Scientist: The target is a hemerythrin-like domain-containing protein from Alphaproteobacteria: MPCIILLLQTQHSRLFEAAQTLTHAAGAGSETWPGDLYAFRHLLIRHDRMERDVFQRLDVSTDDGLSRVFDDVLASQPGLDASAVAAAARRMSRIIEVHADAQETDLFPDLIESYRDSLRHQLGDHYARIPADQIELGEPAGA

The starting nanobody, numbered sequentially along its chain, is: QVQLVESGGGLVQPGRSLRLSCAASGYISGIYYAAWYRQAPGKQRELVASIRFLGRTEYADSVKGRFTISRDNGKNTVYLQMNSLKPEDTAVYYCNVYSNSYWGQGTQVTVSS

This is the structural model for those sequences.
């Protein structure tokens, strides 16, 4: 049963991989890139919702969310063809690195010091039980 | 992708105060770590003050009791309140956000007797 910190770190790795997958697929004109775009955006929304809810419970300030940032990056492109999507995904890879490095280097160690291991695992168990499609509803699974 | 802009420097007489500001723009995850460094002519850049996520602060011995670091996460801004300024505080002051990454261009502080 992973603690909530490990779940968030795992999501950071998955987001980075999905951004790289989208960059490569769209850059190569692969027929998979529209599906990769959908999957990447879904992962961003899941991560943002889970992170915001968890951080609120831990009294941590929340940020703008990576899905909003991605929407802004896409809107700055002249269109939504494969070239524009590849460029946006490449930029998002760097933004995800900044997001992950900041939290994993400067935030998570302080959270580990501040909150007992049992609480962090209780939160991990709670969020691991929530089906991915229901995180956006904001309802606790144990209620 | 993060851009930092320092402001609030200037020329002041000894014993006076200045307040430096460091505003972050672009994507920022939250100010979990911030620091002020300074560099005087002919010297290496040195840490002046830092603040961590839960508000823990560290100060160089030469500024303890005179300088205060703070932040406003709602404005993505870090501050350095500098009281009882001395000529040896004369330097370019640099903001650093996130321990791995981002630096401002610097703001000159000159304390002239």
């Amino acid at each position: 049963m992973p603690c909530i910190i490990l779940l968030l770190q795992t999501q950071h790795s998955r987001l980075f991989e999905a951004a790289q997958t989208l960059t490569h697929a769209a850059g190569a004109g692969s027929e998979t890139w529209p599906g990769d775009l959908y999957a990447f955006r879904h992962l961003l929304i899941r991560h943002d919702r889970m992170e915001r809810d968890v951080f609120q419970r831990l009294d941590v300030s929340t940020d703008d969310g990576l899905s909003r940032v991605f929407d802004d990056v896409l809107a700055s492109q002249p269109g939504l063809d494969a070239s524009a999507v590849a460029a946006a995904a490449r930029r998002m890879s760097r933004i995800i690195e900044v997001h992950a490095d900041a939290q994993e280097t400067d935030l998570f160690p302080d959270l580990i010091e501040s909150y007992r291991d049992s609480l962090r695992h209780q939160l991990g168990d709670h969020y691991a039980r929530i089906p991915a499609d229901q995180i956006e509803l904001g309802e606790p699974a144990g209620a | 992708q993060v851009q930092l802009v320092e402001s609030g420097g200037g020329l002041v007489q000894p014993g006076r105060s200045l307040r430096l500001s460091c505003a972050a723009s672009g994507y920022i995850s939250g100010i979990y770590y911030a620091a002020w460094y300074r560099q005087a002519p002919g010297k290496q850049r040195e840490l002046v003050a830092s603040i961590r996520f839960l508000g823990r602060t560290e100060y160089a011995d030469s500024v303890k009791g005179r300088f205060t670091i703070s932040r406003d996460n709602g404005k993505n801004t870090v501050y350095l309140q500098m009281n009882s300024l001395k000529p040896e505080d004369t330097a370019v002051y640099y903001c650093n956000v996130y321990s791995n990454s981002y630096w401002g261009q610097g703001t000159q502080v000159t304390v002239s007797s």

All structures, and all verdicts on whether binding rises, falls or holds, are computed rather than measured.

What does I28G do in the binder's CDR1?

Colleague: Computed binding goes down. I28 has no stable contact with the target, and the variant has no reliable pose, so contacts don't explain the drop. Glycine may make the loop too flexible.

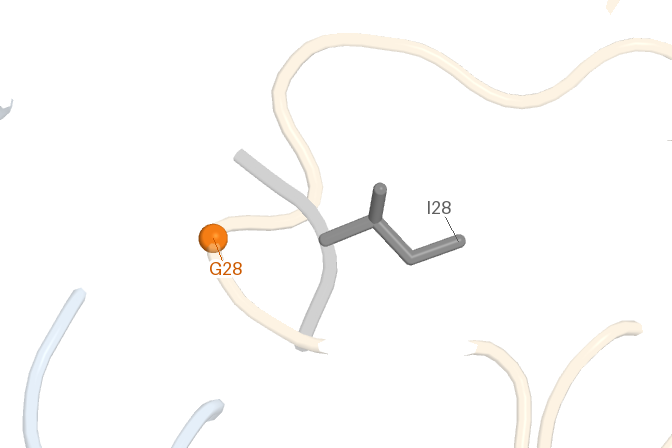
I28G on the reference pose, with no target residue near enough to draw; close-ups show old side chains in gray, new ones in orange and target residues in blue. Here and below, any dashes link polar atoms that lie close in one sampled model; only those that persist from model to model count as bonds in the text.

Scientist: And Y102K, in CDR3?

Colleague: Predicted affinity is lower. The binder's Y102 only grazes target V98, and the lysine variant can't be placed confidently. The ring may matter more for supporting its own loop.

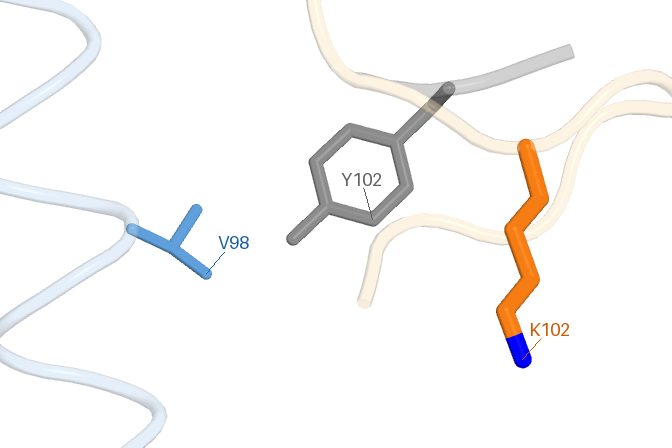
Y102K on the reference pose, beside target V98.

Scientist: What about Y32N+Y102F, spanning CDR1 and CDR3?

Colleague: Computed binding falls sharply, leaving no dependable pose. The binder's Y32 lies against target A102, Q103, D106 and L107 and hydrogen-bonds to Q103. Asparagine probably can't fill that space, though Y102F may contribute.

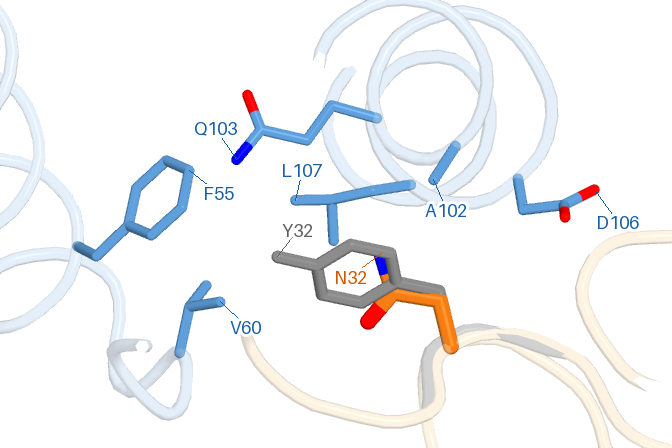
Y32N on the reference pose, with target A102, Q103, D106 and L107.

Scientist: How does Y32G+F53Y fare?

Colleague: Predicted affinity is far lower, and the pose is uncertain. Glycine removes Y32's side chain entirely. In CDR2, F53 rests against target V60, L107, D110 and L111, and tyrosine adds a hydroxyl to accommodate there. The two effects can't be separated.

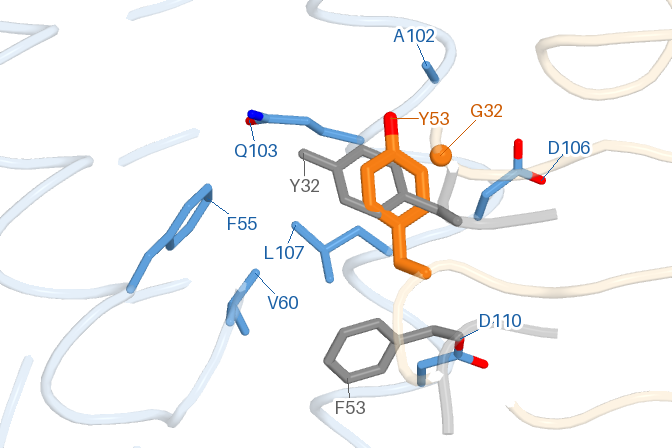
Y32G+F53Y, with target V60, Q103, D106, L107 and D110.

Scientist: What happens with S29Y+S99R?

Colleague: Computed binding goes down a long way, with no convincing pose. In CDR1, S29 brushes target D63, H99, A102 and Q103, where a ring could be crowded. In CDR3, S99 hydrogen-bonds to target D106 through both backbone and side chain. Either enlargement could be responsible.

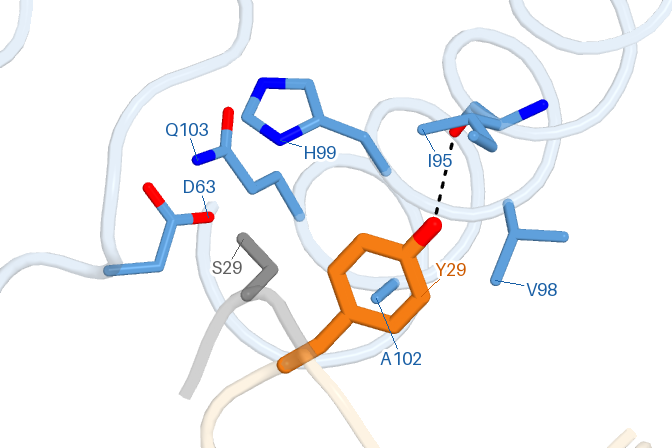
S29Y, with target D63, H99, A102 and Q103.

Scientist: And Y32N+Y102K together?

Colleague: Predicted affinity is much lower, again without a reliable pose. The drop exceeds that of Y102K alone, which suggests that losing Y32's packing and its hydrogen bond to target Q103 carries its own cost.

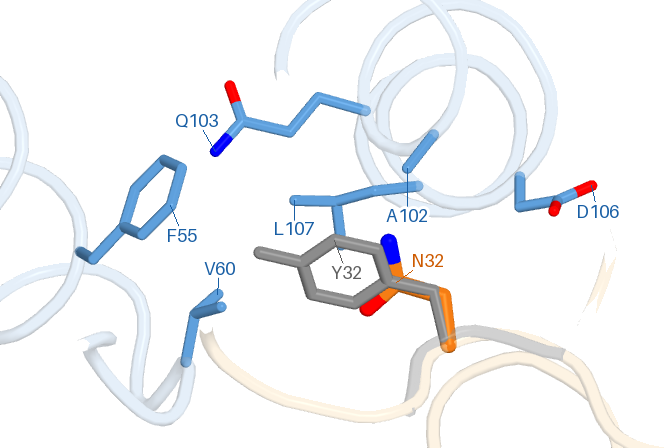
Y32N on the reference pose, among target F55, V60, Q103 and L107.

Scientist: What does Y27W+R52K do?

Colleague: It sends computed binding down steeply, and the placement becomes doubtful. In CDR1, Y27 nestles against target V69, I95 and H99 and hydrogen-bonds to D63 and H99. In CDR2, R52 forms a salt bridge with target D110. Aromaticity and charge are preserved, so shape or reach probably matters at one or both positions.

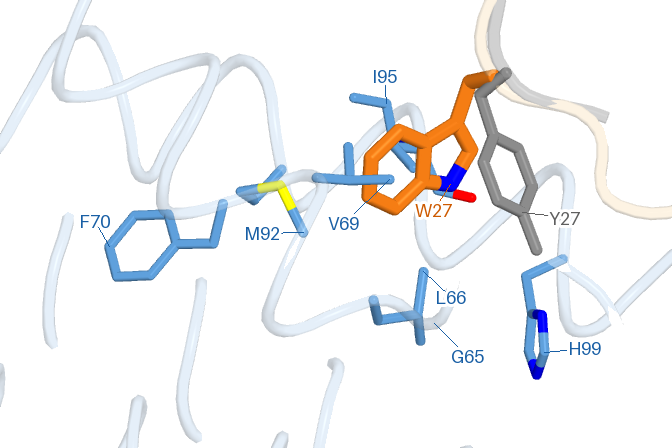
Y27W on the reference pose, with target L66, V69, I95 and H99.

Scientist: How about Y98G+S99R, in CDR3?

Colleague: Predicted affinity is higher, and this variant replaces the starting design as the reference. The binder gives up Y98's packing against target A102, and G98 merely brushes D106. R99 keeps the backbone hydrogen bond to target D106, bonds to that residue's backbone, and forms salt bridges with D106 and D110. Elsewhere, S29 meets target H99, R52 pairs with target E113, and L54 touches target D59.

A positive charge plausibly suits this acidic helix, and glycine may make room for it, but neither mutation is isolated. The earlier loss with S29Y+S99R could reflect S29Y or the retained Y98.

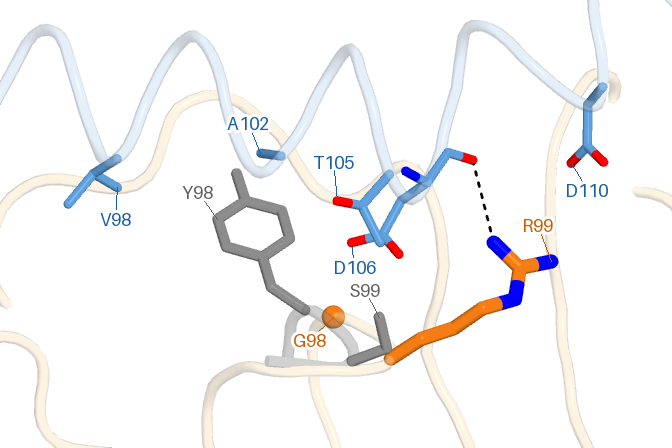
Y98G+S99R, with target A102, T105, D106 and D110.

Scientist: From there, what does G30I+L54N do?

Colleague: Computed binding is about the same, so the reference stays. In CDR1, I30 gains packing against target S61, T62 and D63 that glycine lacks. In CDR2, N54 loses target D59 and only skims S114. Y27 also loses its hydrogen bonds and its contact with target V69, so gains and losses may cancel.

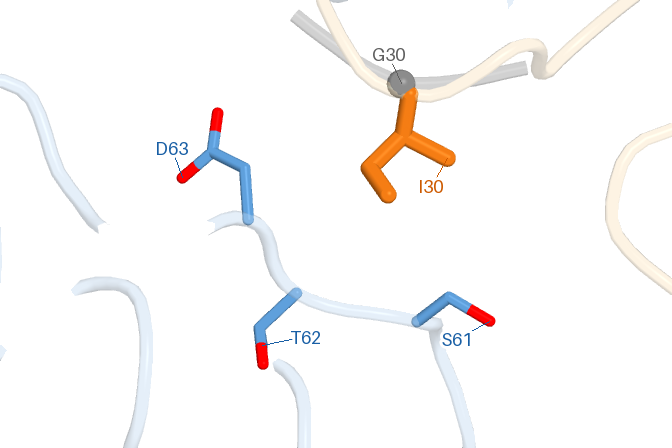
G30I, with target S61, T62 and D63.

Scientist: And E58D, in CDR2?

Colleague: Predicted affinity hardly moves, and the mutation isn't kept. Neither acid makes a lasting target contact. Y27's hydrogen bond to target D63 disappears, suggesting that bond is dispensable.

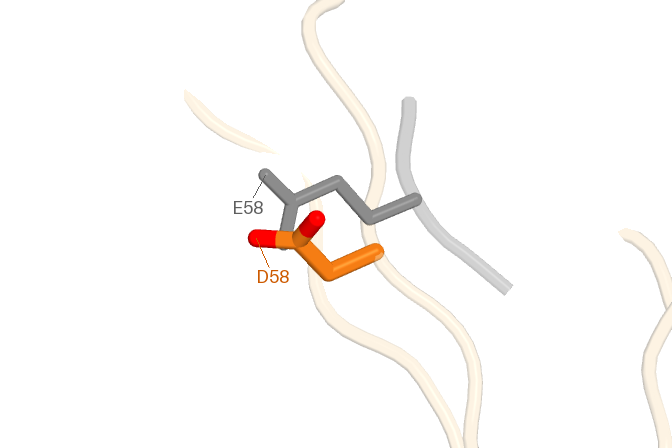
E58D, with no target residue close enough to draw.

Scientist: What about R52L?

Colleague: Computed binding drops heavily, and no trustworthy pose remains. In the reference, R52 forms salt bridges with target D110 and E113. Leucine is shorter and uncharged, so the likely cost is leaving those acids without this partner.

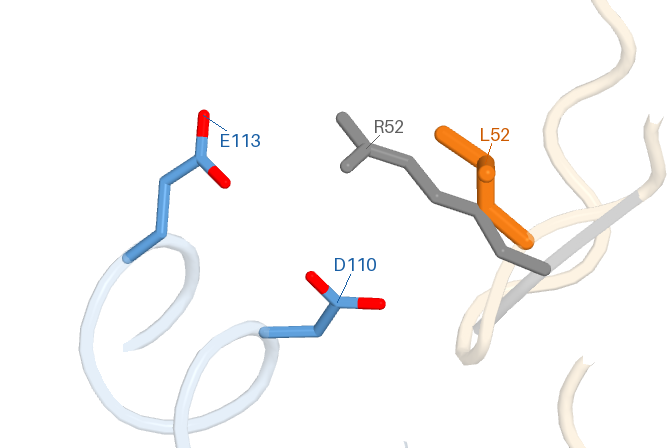
R52L on the reference pose, with target D110 and E113.

Scientist: How does Y33H fare in CDR1?

Colleague: Predicted affinity is far lower. Both rings lie against target D106, but neighboring Y32 loses its hydrogen bond to target Q103. Y33 may help position Y32, though the contacts don't fully explain so large a drop.

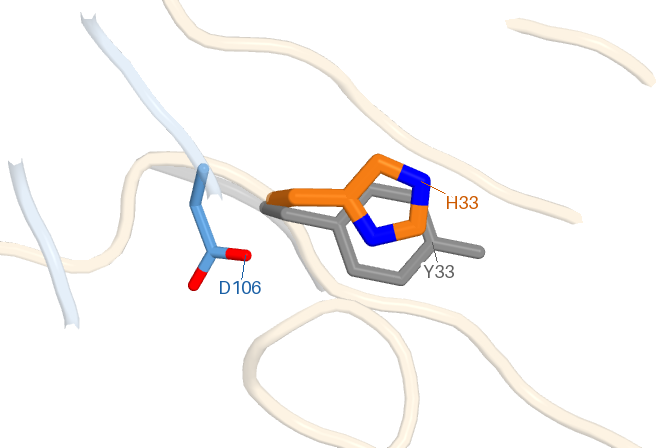
Y33H, beside target D106.

Scientist: And Y27F+Y33V?

Colleague: Computed binding goes far down, and the pose is unresolved. Phenylalanine could preserve Y27's packing against target L66, V69, I95, V98 and H99, but lacks the hydroxyl for bonding to D63 and H99. Valine removes Y33's ring beside target D106. Either or both could matter.

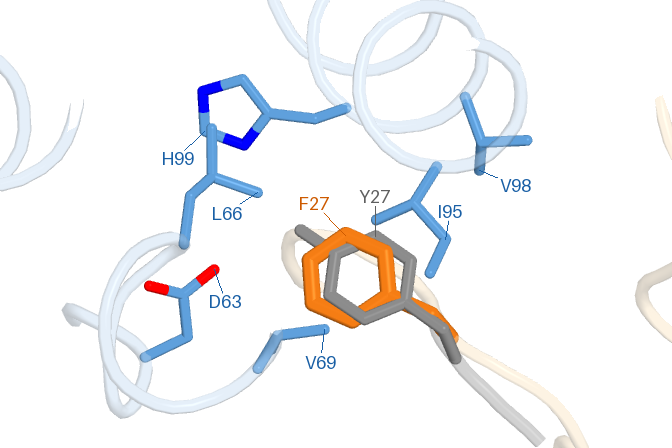
Y27F, with target D63, L66, V69, I95, V98 and H99.

Scientist: What does F53S do?

Colleague: Predicted affinity is much higher, making this the new reference. F53 spreads across target V60, L107, D110, L111, S114 and Y115. Serine still touches L107 and D110, and hydrogen-bonds to D110 through both side chain and backbone. R52 now also packs against target D110, L54 shifts from target D59 to L111, and Y27 loses its bond to target D63. A small polar residue seems to let CDR2 settle against the helix, with leucine taking over some of the ring's hydrophobic role.

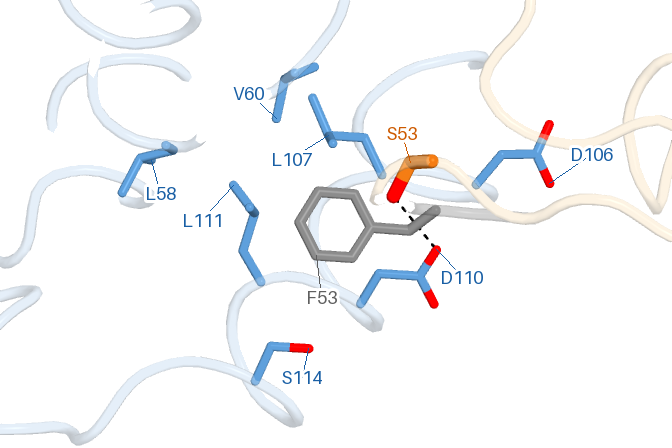
F53S, with target V60, L107, D110, L111 and S114.

Scientist: What about N100Y, in CDR3?

Colleague: Computed binding holds steady, so the reference stands. N100 scarcely reaches target T105, while tyrosine packs against it. That extra contact apparently adds little.

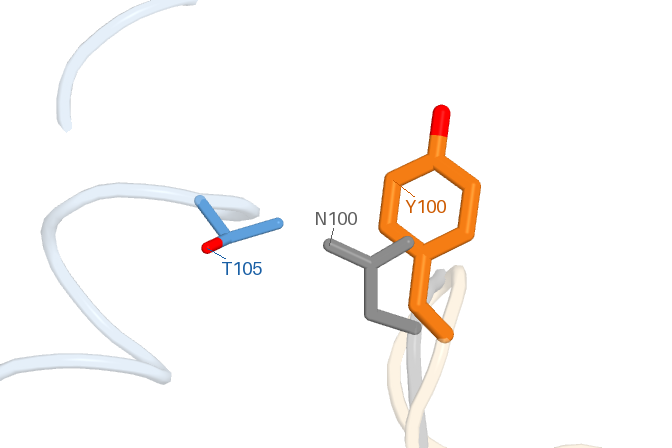
N100Y, beside target T105.

Scientist: And G98N+N100V?

Colleague: There's no real change in predicted affinity, and neither mutation carries forward. N98 rests against target A102 and V100 against target T105, replacing glancing contacts with D106 and T105. These binder positions seem fairly tolerant.

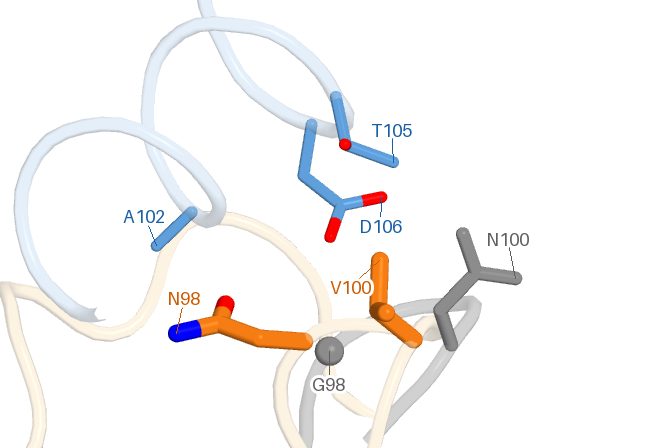
G98N+N100V, with target A102, T105 and D106.

Scientist: How does Y32Q+L54I turn out?

Colleague: Computed binding plunges, with no credible pose. Glutamine can hydrogen-bond but lacks Y32's flat surface for target A102, Q103, D106 and L107. Isoleucine branches nearer the backbone and might disturb L54's fit against target L111. The loss can't be assigned to just one.

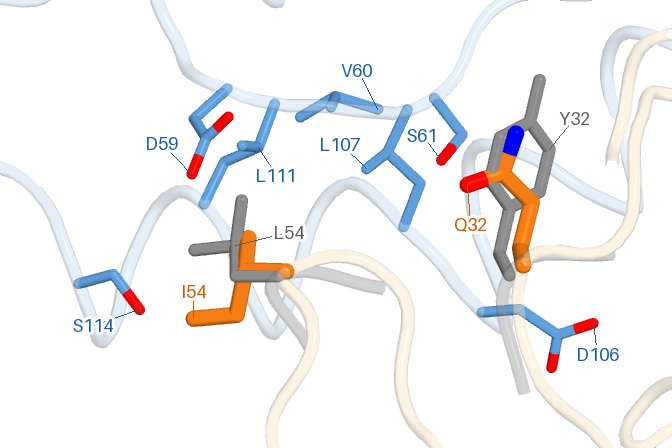
Y32Q+L54I, with target V60, D106, L107 and L111.

Scientist: And Y33V by itself?

Colleague: Predicted affinity is lower, so Y33 stays. Valine still touches target D106, and R99 even gains a hydrogen bond to that residue's backbone, so contacts don't explain the loss. As with histidine, simply touching D106 appears insufficient.

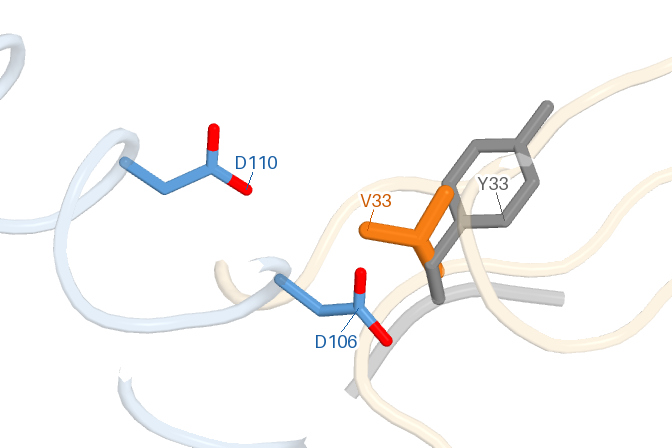
Y33V, with target D106 and D110.

Scientist: Which design is best overall?

Colleague: The one carrying F53S+Y98G+S99R. Its predicted affinity is far higher than the starting design's, and its interface is modelled with moderate confidence. Its sequence is: QVQLVESGGGLVQPGRSLRLSCAASGYISGIYYAAWYRQAPGKQRELVASIRSLGRTEYADSVKGRFTISRDNGKNTVYLQMNSLKPEDTAVYYCNVGRNSYWGQGTQVTVSS

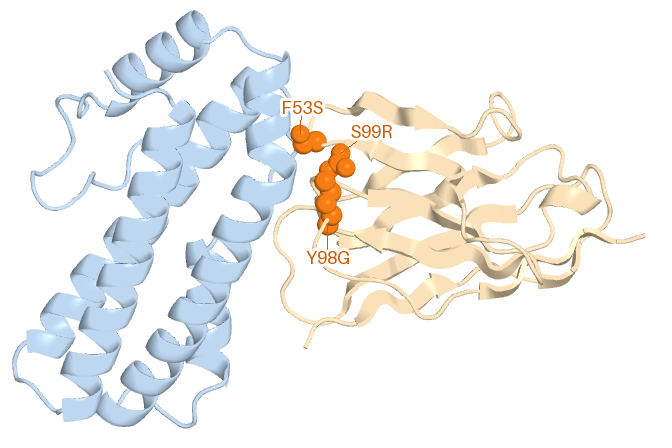
The final complex, with the target in pale blue, the binder in pale orange and the side chains changed by F53S+Y98G+S99R as orange spheres.

Scientist: So what does this target want from a binder?

Colleague: The predictions favor positive charges and hydrogen-bond donors along the target's acidic stretch of D106, D110 and E113. In the final binder, R52 pairs with target D110 and E113, R56 pairs with target E113, and the small S53 hydrogen-bonds to target D110. R99, favored together with G98, holds target D106 through packing and a backbone hydrogen bond, although its salt bridges are absent from the final model.

They also favor keeping CDR1's tyrosines: Y27 on the target's hydrophobic V69, I95 and V98, Y32 across target A102, Q103, D106 and L107, and Y33 against target D106. The case for Y27 rests on paired mutations only. Around these, S29 hydrogen-bonds to target H99 and L54 covers target L111.

The predictions argue against replacing the binder's R52 with a hydrophobic residue, shrinking Y32 or Y33, or putting glycine at 28 or lysine at 102. Extra packing at binder positions 30, 98 and 100 brings no clear computed gain in these variants, and at 53 a small hydrogen-bonding side chain is favored over a ring that touches more of the target.